Researcher: The target is a transposase from Bacillaceae: MGQVVEELYSQSKQYKVEIIKRKDGLYTTEVYRWMEDCGYEFWSSVNQGFSLIDSKEHAEKIAIEQLKGCLRETLI

The starting nanobody, numbered sequentially, is: QLQLVESGGGLVQAGGSLRLSCTASGSTDAMGWFRQGPGKEREFVAVIYIGLGLTYYVDSVKGRFTISRDNAKNTLYLQMNSLKSEDTAVYYCAAQAYYPGFKTYWGKGTRVTVSS

Predicted complex (target, then binder):
């Protein structure tokens, strides 16, 4: 279990990446998609994330690349 | 459970080279190398993020170490050139499988000793 230390959003805010600092000192990214279902709105994990990240700065760079990837996939 | 087996460590003179290998028993989302020197905490060395094609290195090894992966063999490599005495450490292979829950797997380590 870790603590969310930053959130990054796509321009449309349809995607976000949470940056999580783990208890072992490493960082993890987790990608979420904004969903609407049966009158509810929520963030749903897209089961795409990376760990083995040594610093918050590297996690931010990875998160940016993940957001770019999400936008490319949704355009088709 | 994902298993990681390292090899390639040994004794080498300063300025020399070694190539470490780590074979994973299954699919991974990221793989990397960490090391722990005598009396020090484990530190990050290098990582490759599979799918993104991104690699990162700690500054002290940039230009000397190269991380790479053979996807067909599920094998991670670390080519270590221009070795220095401060590179002496036990080198650990690490892997991250996203599902379930970003579990991190560690190898048992391979010892590298750089003599002056």
């Amino acid at each position: 279990m870790g603590q969310v230390v930053e959130e990054l959003y796509s321009q449309s805010k349809q995607y976000k990446v949470e940056i999580i600092k783990r208890k072992d000192g490493l960082y993890t990214t987790e990608v979420y998609r904004w969903m609407e279902d049966c009158g509810y709105e929520f963030w749903s994990s897209v089961n795409q994330g990376f760990s083995l990240i040594d610093s918050k700065e590297h996690a931010e760079k990875i998160a940016i690349e993940q957001l770019k990837g999400c936008l490319r996939e949704t355009l088709i | 459970q994902l298993q990681l087996v390292e090899s390639g460590g040994g004794l080498v003179q300063a300025g020399g080279s070694l190539r470490l290998s780590c074979t994973a028993s299954g699919s991974t989302d990221a793989m990397g190398w960490f090391r722990q020197g005598p009396g020090k905490e484990r530190e990050f060395v290098a990582v490759i993020y599979i799918g993104l094609g991104l690699t990162y290195y700690v500054d002290s090894v940039k230009g000397r170490f190269t991380i790479s992966r053979d996807n067909a063999k599920n094998t991670l490599y670390l080519q270590m050139n221009s070795l220095k005495s401060e590179d002496t450490a036990v080198y650990y292979c690490a892997a991250q499988a996203y599902y379930p829950g970003f579990k991190t797997y560690w190898g048992k380590g391979t010892r590298v000793t750089v003599s002056s």

Modeller: All structures and binding changes here are computed predictions, not measurements.

Researcher: The first edit is I50A. Binder Ile50 has no lasting target contact. What happens?

Modeller: There is a large predicted loss, and no reliable binding position emerges. Contacts don't explain it; Ile50 may support its own loop.

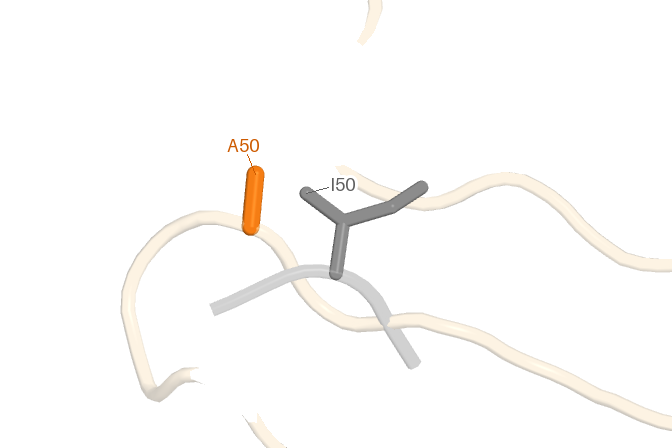
I50A, with the old side chain gray and the new orange; target residues, blue in close-ups, are too distant to appear. Here and below, any dashes link polar atoms that lie close in one sampled model; the text counts only contacts that most of the models share.

Researcher: What about M31V, I50L and Q96W? Met31 grazes target Leu52, Ile50 has no steady partner, and Gln96 rests on target Ser51.

Modeller: Predicted binding is far weaker, and the complex is uncertain. Tryptophan may be too bulky beside that target strand, but the edits can't be separated.

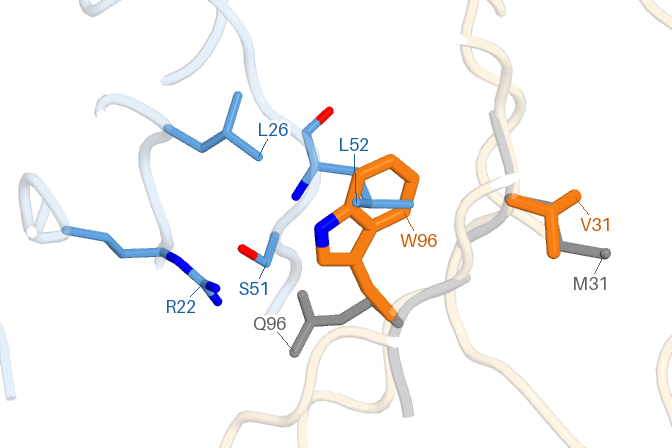
Q96W and M31V, overlaid on the template's pose, with target Arg22, Leu26, Ser51 and Leu52.

Researcher: And L52Y with Q96N? Binder Leu52 lies against target Phe50 and Glu65, and Gln96 against target Ser51.

Modeller: The pair underperforms in silico. The binder can't be placed reliably, so contacts offer no explanation.

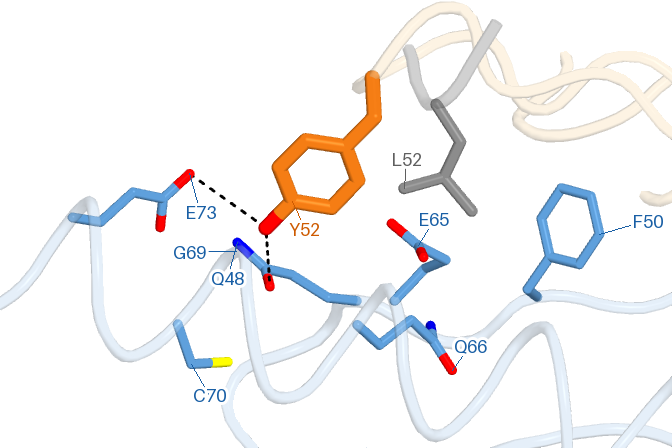
L52Y, with target Phe50, Glu65 and Gln66.

Researcher: What does Q96D alone do at that contact with target Ser51?

Modeller: It brings a large predicted gain, and this design becomes the template. Asp96 hydrogen-bonds to the backbone of target Ser51 and touches target Leu52. Binder Leu54 also reaches target Ile62, and binder Thr104 target Leu52. A short, charged hydrogen-bond acceptor probably lets the binder settle against the strand.

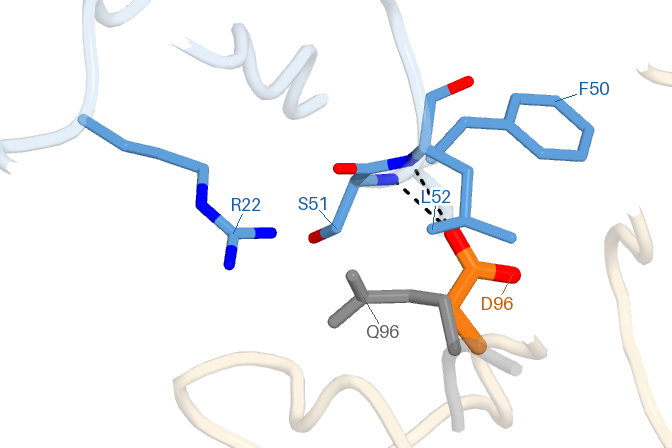
Q96D, with target Arg22, Phe50, Ser51 and Leu52.

Researcher: Next come A30L, I50F, L52I and F102N. Ala30 grazes target Phe50 and Leu52, and Ile50 just the former. Binder Leu52 meets target Phe50 and Glu65, while Phe102 covers target Thr28, Glu30 and Gly49.

Modeller: This is expected to be a much weaker binder. No dependable complex emerges; the larger side chains at 30 and 50 might crowd target Phe50.

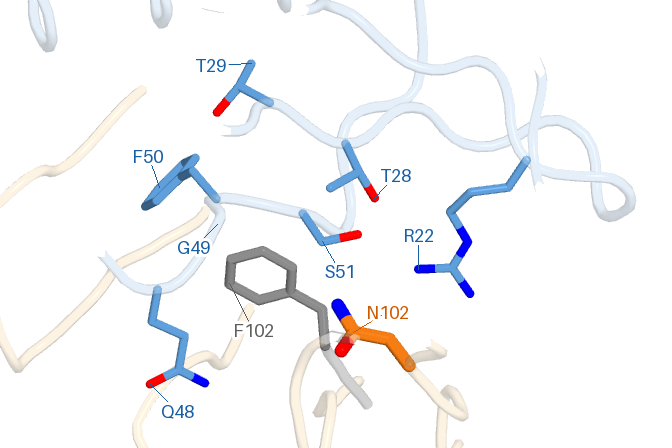
F102N, with target Thr28, Gly49 and Ser51.

Researcher: How about D29G, L52I, F102G and T104E? Asp29 touches target Phe50, and binder Leu52 and Phe102 sit as before. Thr104 hydrogen-bonds to target Arg22 and touches target Leu52.

Modeller: Predicted binding is stronger, and all four enter the template. Glu104 forms a salt bridge with target Arg22 and hydrogen-bonds to target Ser51. Ile52 adds target Ile62, while the glycines touch little. Binder Tyr98 gains a backbone hydrogen bond with target Gly49. Charge pairing and a closer-fitting loop may both help, though no edit is isolated.

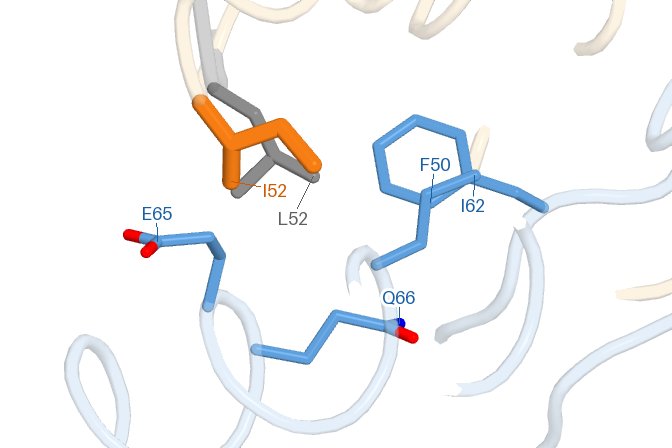
L52I, with target Phe50, Ile62, Glu65 and Gln66.

Researcher: Then Y49V, I52M, L54F and Y98L? Tyr49 contacts target Phe50, Ile53 and Ile62 and bonds to the target's Leu52 backbone. Ile52 and Leu54 share target Ile62, and Tyr98 spans target Gln48 to Phe50 and bonds to target Gln66.

Modeller: The predicted loss is large, with no trustworthy placement. Removing two tyrosines plausibly costs both packing and hydrogen bonds.

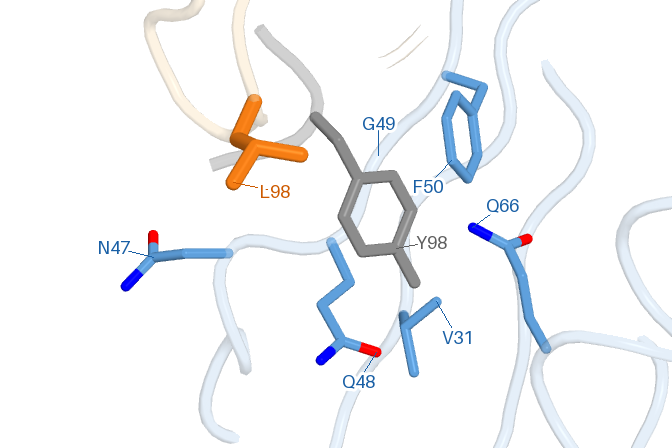
Y98L, with target Gln48, Gly49, Phe50 and Gln66.

Researcher: What of A30S and A97L? Ala30 leans on target Phe50, and Ala97 has no steady partner.

Modeller: They outperform the template in silico and are carried forward. Ser30 still meets target Phe50, and Leu97 makes no lasting contact. The effect may be indirect, through loop shape: binder Tyr99 gains a backbone hydrogen bond with target Gly49, and binder Tyr49 now nestles against target Leu52.

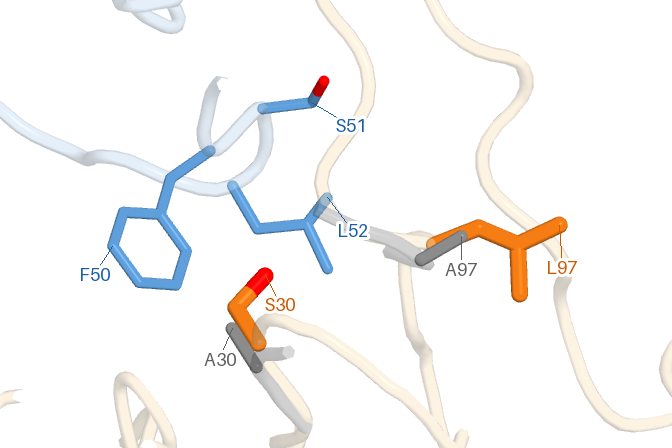
A30S and A97L, with target Phe50, Ser51 and Leu52.

Researcher: This round has D96L, Y99S and P100T. Asp96 bonds to the target's Ser51 backbone, Tyr99 meets target Asn47 and Gly49, and Pro100 touches target Glu30, Asn47 and Gln48.

Modeller: They are expected to reduce affinity sharply. Leu96 bonds to target Ser51 only through its own backbone, Ser99 and Thr100 merely skim the surface, and binder Tyr49 loses its hydrogen bond. Losing the carboxylate and both rings probably loosens the fit.

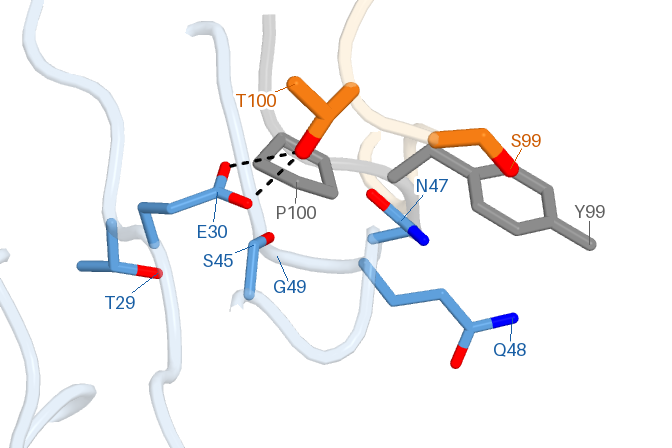
P100T and Y99S, with target Glu30, Asn47 and Gln48.

Researcher: And D96S, Y98F and P100L? Asp96 and Pro100 start from those same contacts, and Tyr98 hydrogen-bonds to target Gly49 and Gln66.

Modeller: Predicted binding is weaker. Ser96 touches only target Leu52, Phe98 only target Phe50, and Leu100 only target Glu30. Phenylalanine lacks tyrosine's hydroxyl, and the lost hydrogen bonds may outweigh new ones from binder Ser30 and Glu104 to target Ser51.

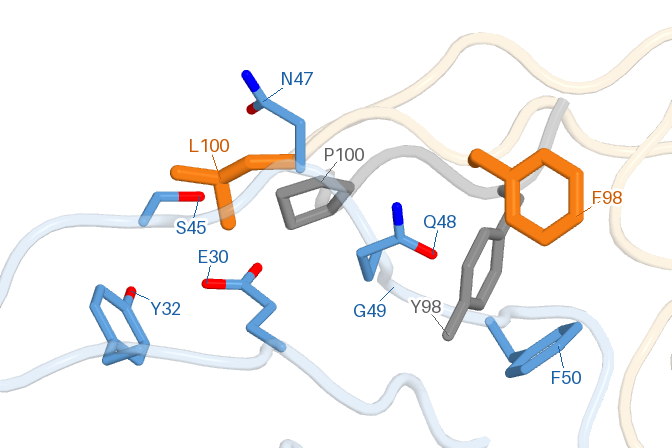
Y98F and P100L, with target Glu30, Gly49 and Phe50.

Researcher: What happens with Y49N and Y56V? Tyr49 sits among target Phe50, Leu52, Ile53 and Ile62, and Tyr56 lies along the target helix at His58, Lys61 and Ile62.

Modeller: The design greatly underperforms in silico and has no reliable placement. The smaller side chains probably can't cover this largely hydrophobic surface across strand and helix.

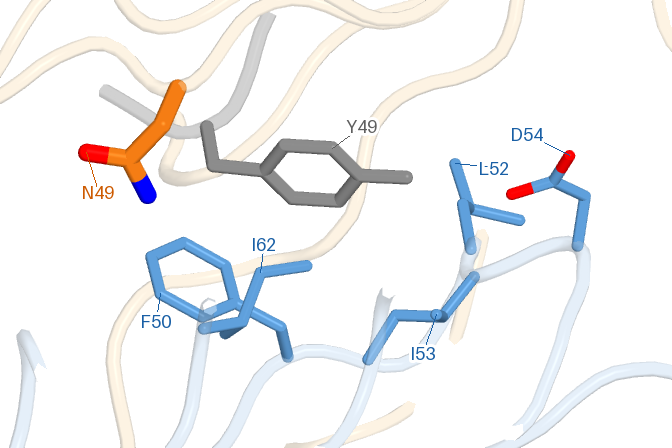
Y49N, overlaid on the template's pose, with target Phe50, Leu52, Ile53 and Ile62.

Researcher: Next are T28V, M31Q and P100G. Binder Thr28 and Met31 have no steady target contacts, while Pro100 meets target Glu30, Asn47 and Gln48.

Modeller: These are expected to enhance affinity, and they join the template. Val28 and Gln31 still lack partners, and Gly100 only brushes target Asn47. Binder Tyr99 shifts its backbone hydrogen bond from target Gly49 to Asn47, and binder Tyr98 adds packing against target Gln66. Glycine may let the loop resettle, although the other edits could contribute.

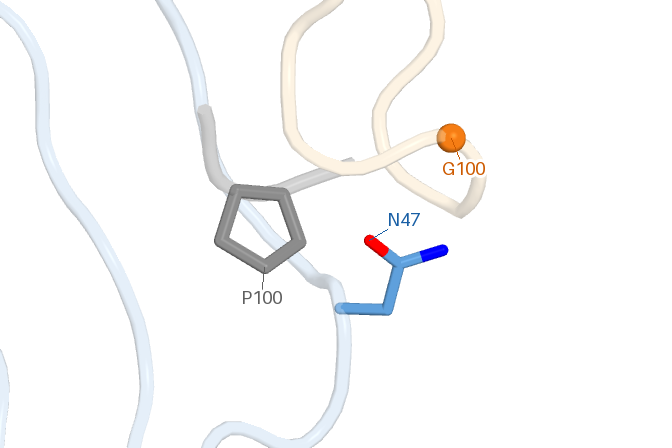
P100G, with the old binder overlaid on the new pose, beside target Asn47.

Researcher: How do G29N, I52L, G101D and E104D fare? Gly29 grazes target Phe50, and Ile52 touches target Phe50, Ile62 and Glu65. Gly101 shares a backbone hydrogen bond with target Asn47, and Glu104 pairs with target Arg22.

Modeller: They give a large predicted loss. Asn29 gains a bond to target Gly49, but binder Leu52 trades target Ile62 for Gln66, and Asp101 loses target Asn47. Asp104 keeps the salt bridge but lies near target Asp24. Repulsion may contribute, though Glu104 has that neighbour in an earlier template too, so a disturbed loop at 101 seems at least as plausible.

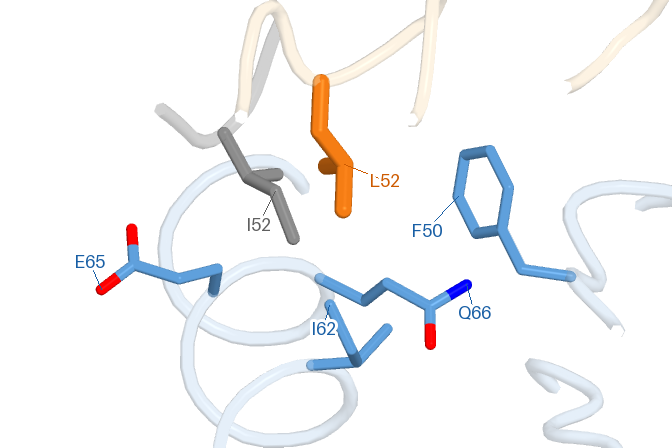
I52L, with target Phe50, Ile62, Glu65 and Gln66.

Researcher: What about Y56T and Y98T? Tyr56 rests on target His58 and Ile62, and Tyr98 on target Gln48, Gly49, Phe50 and Gln66.

Modeller: The result is expected to be a weaker binder. Thr56 keeps only target His58, and Thr98 skims target Asn47 to Gly49 without hydrogen bonds. Threonine appears too short to replace these rings.

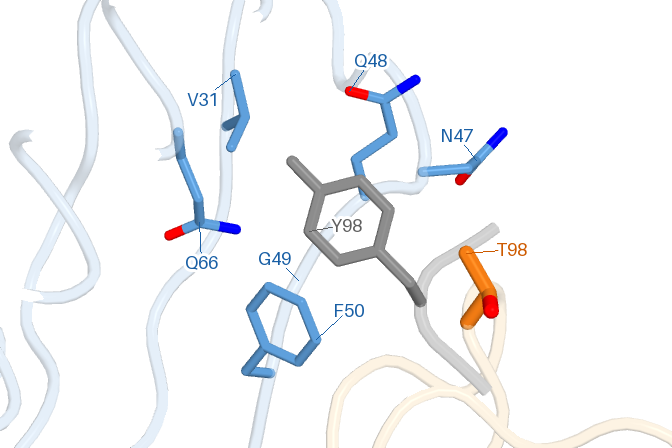
Y98T, with target Asn47 to Phe50 and Gln66.

Researcher: And L97F with Y99K? Leu97 brushes target Gly49, while Tyr99 bonds through its backbone to target Asn47 and lies against target Gln48.

Modeller: That is a predicted loss. Phe97 still only brushes target Gly49, and Lys99 hardly reaches target Asn47. The flexible lysine probably fails to replace the tyrosine's packing.

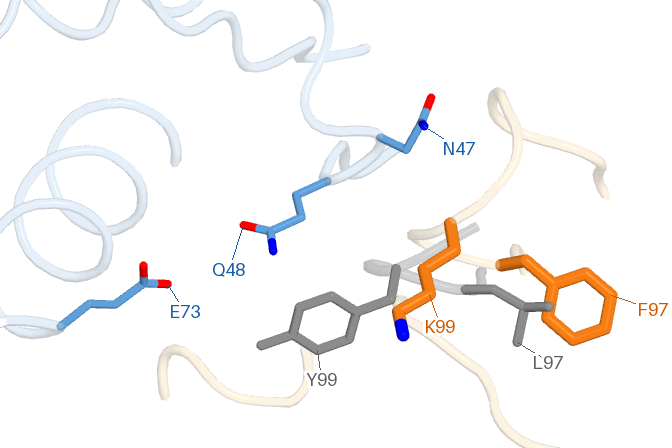
Y99K and L97F, with target Asn47, Gln48 and Glu73.

Researcher: What do I52L and D96Q do? Ile52 touches target Phe50, Ile62 and Glu65. Asp96 touches target Phe50 and bonds to the target's Ser51 backbone.

Modeller: Predicted binding is far weaker. Binder Leu52 keeps those partners, and Gln96 still bonds to that backbone, but binder Tyr49 loses target Leu52 and Ile53. The hydrogen bond at 96 therefore seems insufficient alone; given Q96D earlier, aspartate's length or charge probably matters.

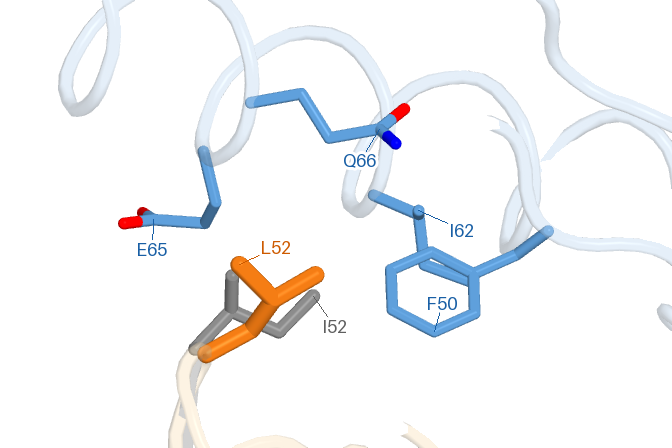
I52L, with target Phe50, Ile62, Glu65 and Gln66.

Researcher: Which design is best overall?

Modeller: The template carrying T28V, D29G, A30S, M31Q, L52I, Q96D, A97L, P100G, F102G and T104E. It has a confidently modelled interface and far outperforms the start in silico: QLQLVESGGGLVQAGGSLRLSCTASGSVGSQGWFRQGPGKEREFVAVIYIGIGLTYYVDSVKGRFTISRDNAKNTLYLQMNSLKSEDTAVYYCAADLYYGGGKEYWGKGTRVTVSS

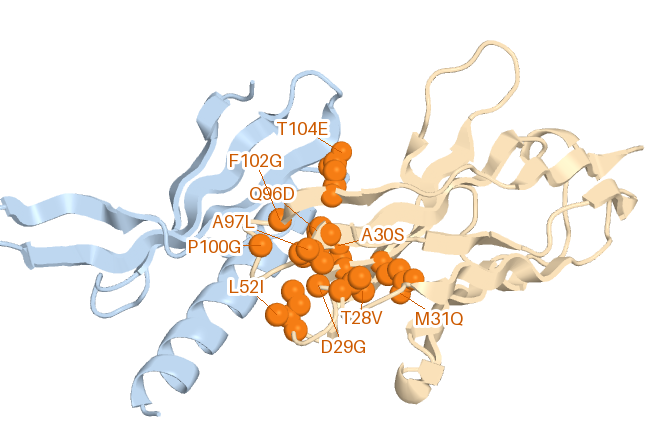
The final complex, with the target pale blue, the binder pale orange and changed side chains as orange spheres.

Researcher: What does this target want from a binder?

Modeller: The predictions favor a close fit along target Asn47 to Ile53. Aspartate at binder 96, facing the target's Ser51 backbone, has the clearest support. Grouped edits suggest glutamate at 104 for target Arg22, and glycines at 100 to 102 so that the loop can make backbone hydrogen bonds.

They also favor binder Tyr49, Ile52, Leu54 and Tyr56 over the patch around target Phe50 and Ile62, and binder Tyr98 and Tyr99 beside target Gln48. They argue against shrinking those tyrosines, replacing Asp96, or trimming binder Ile50, even though it has little contact with the target.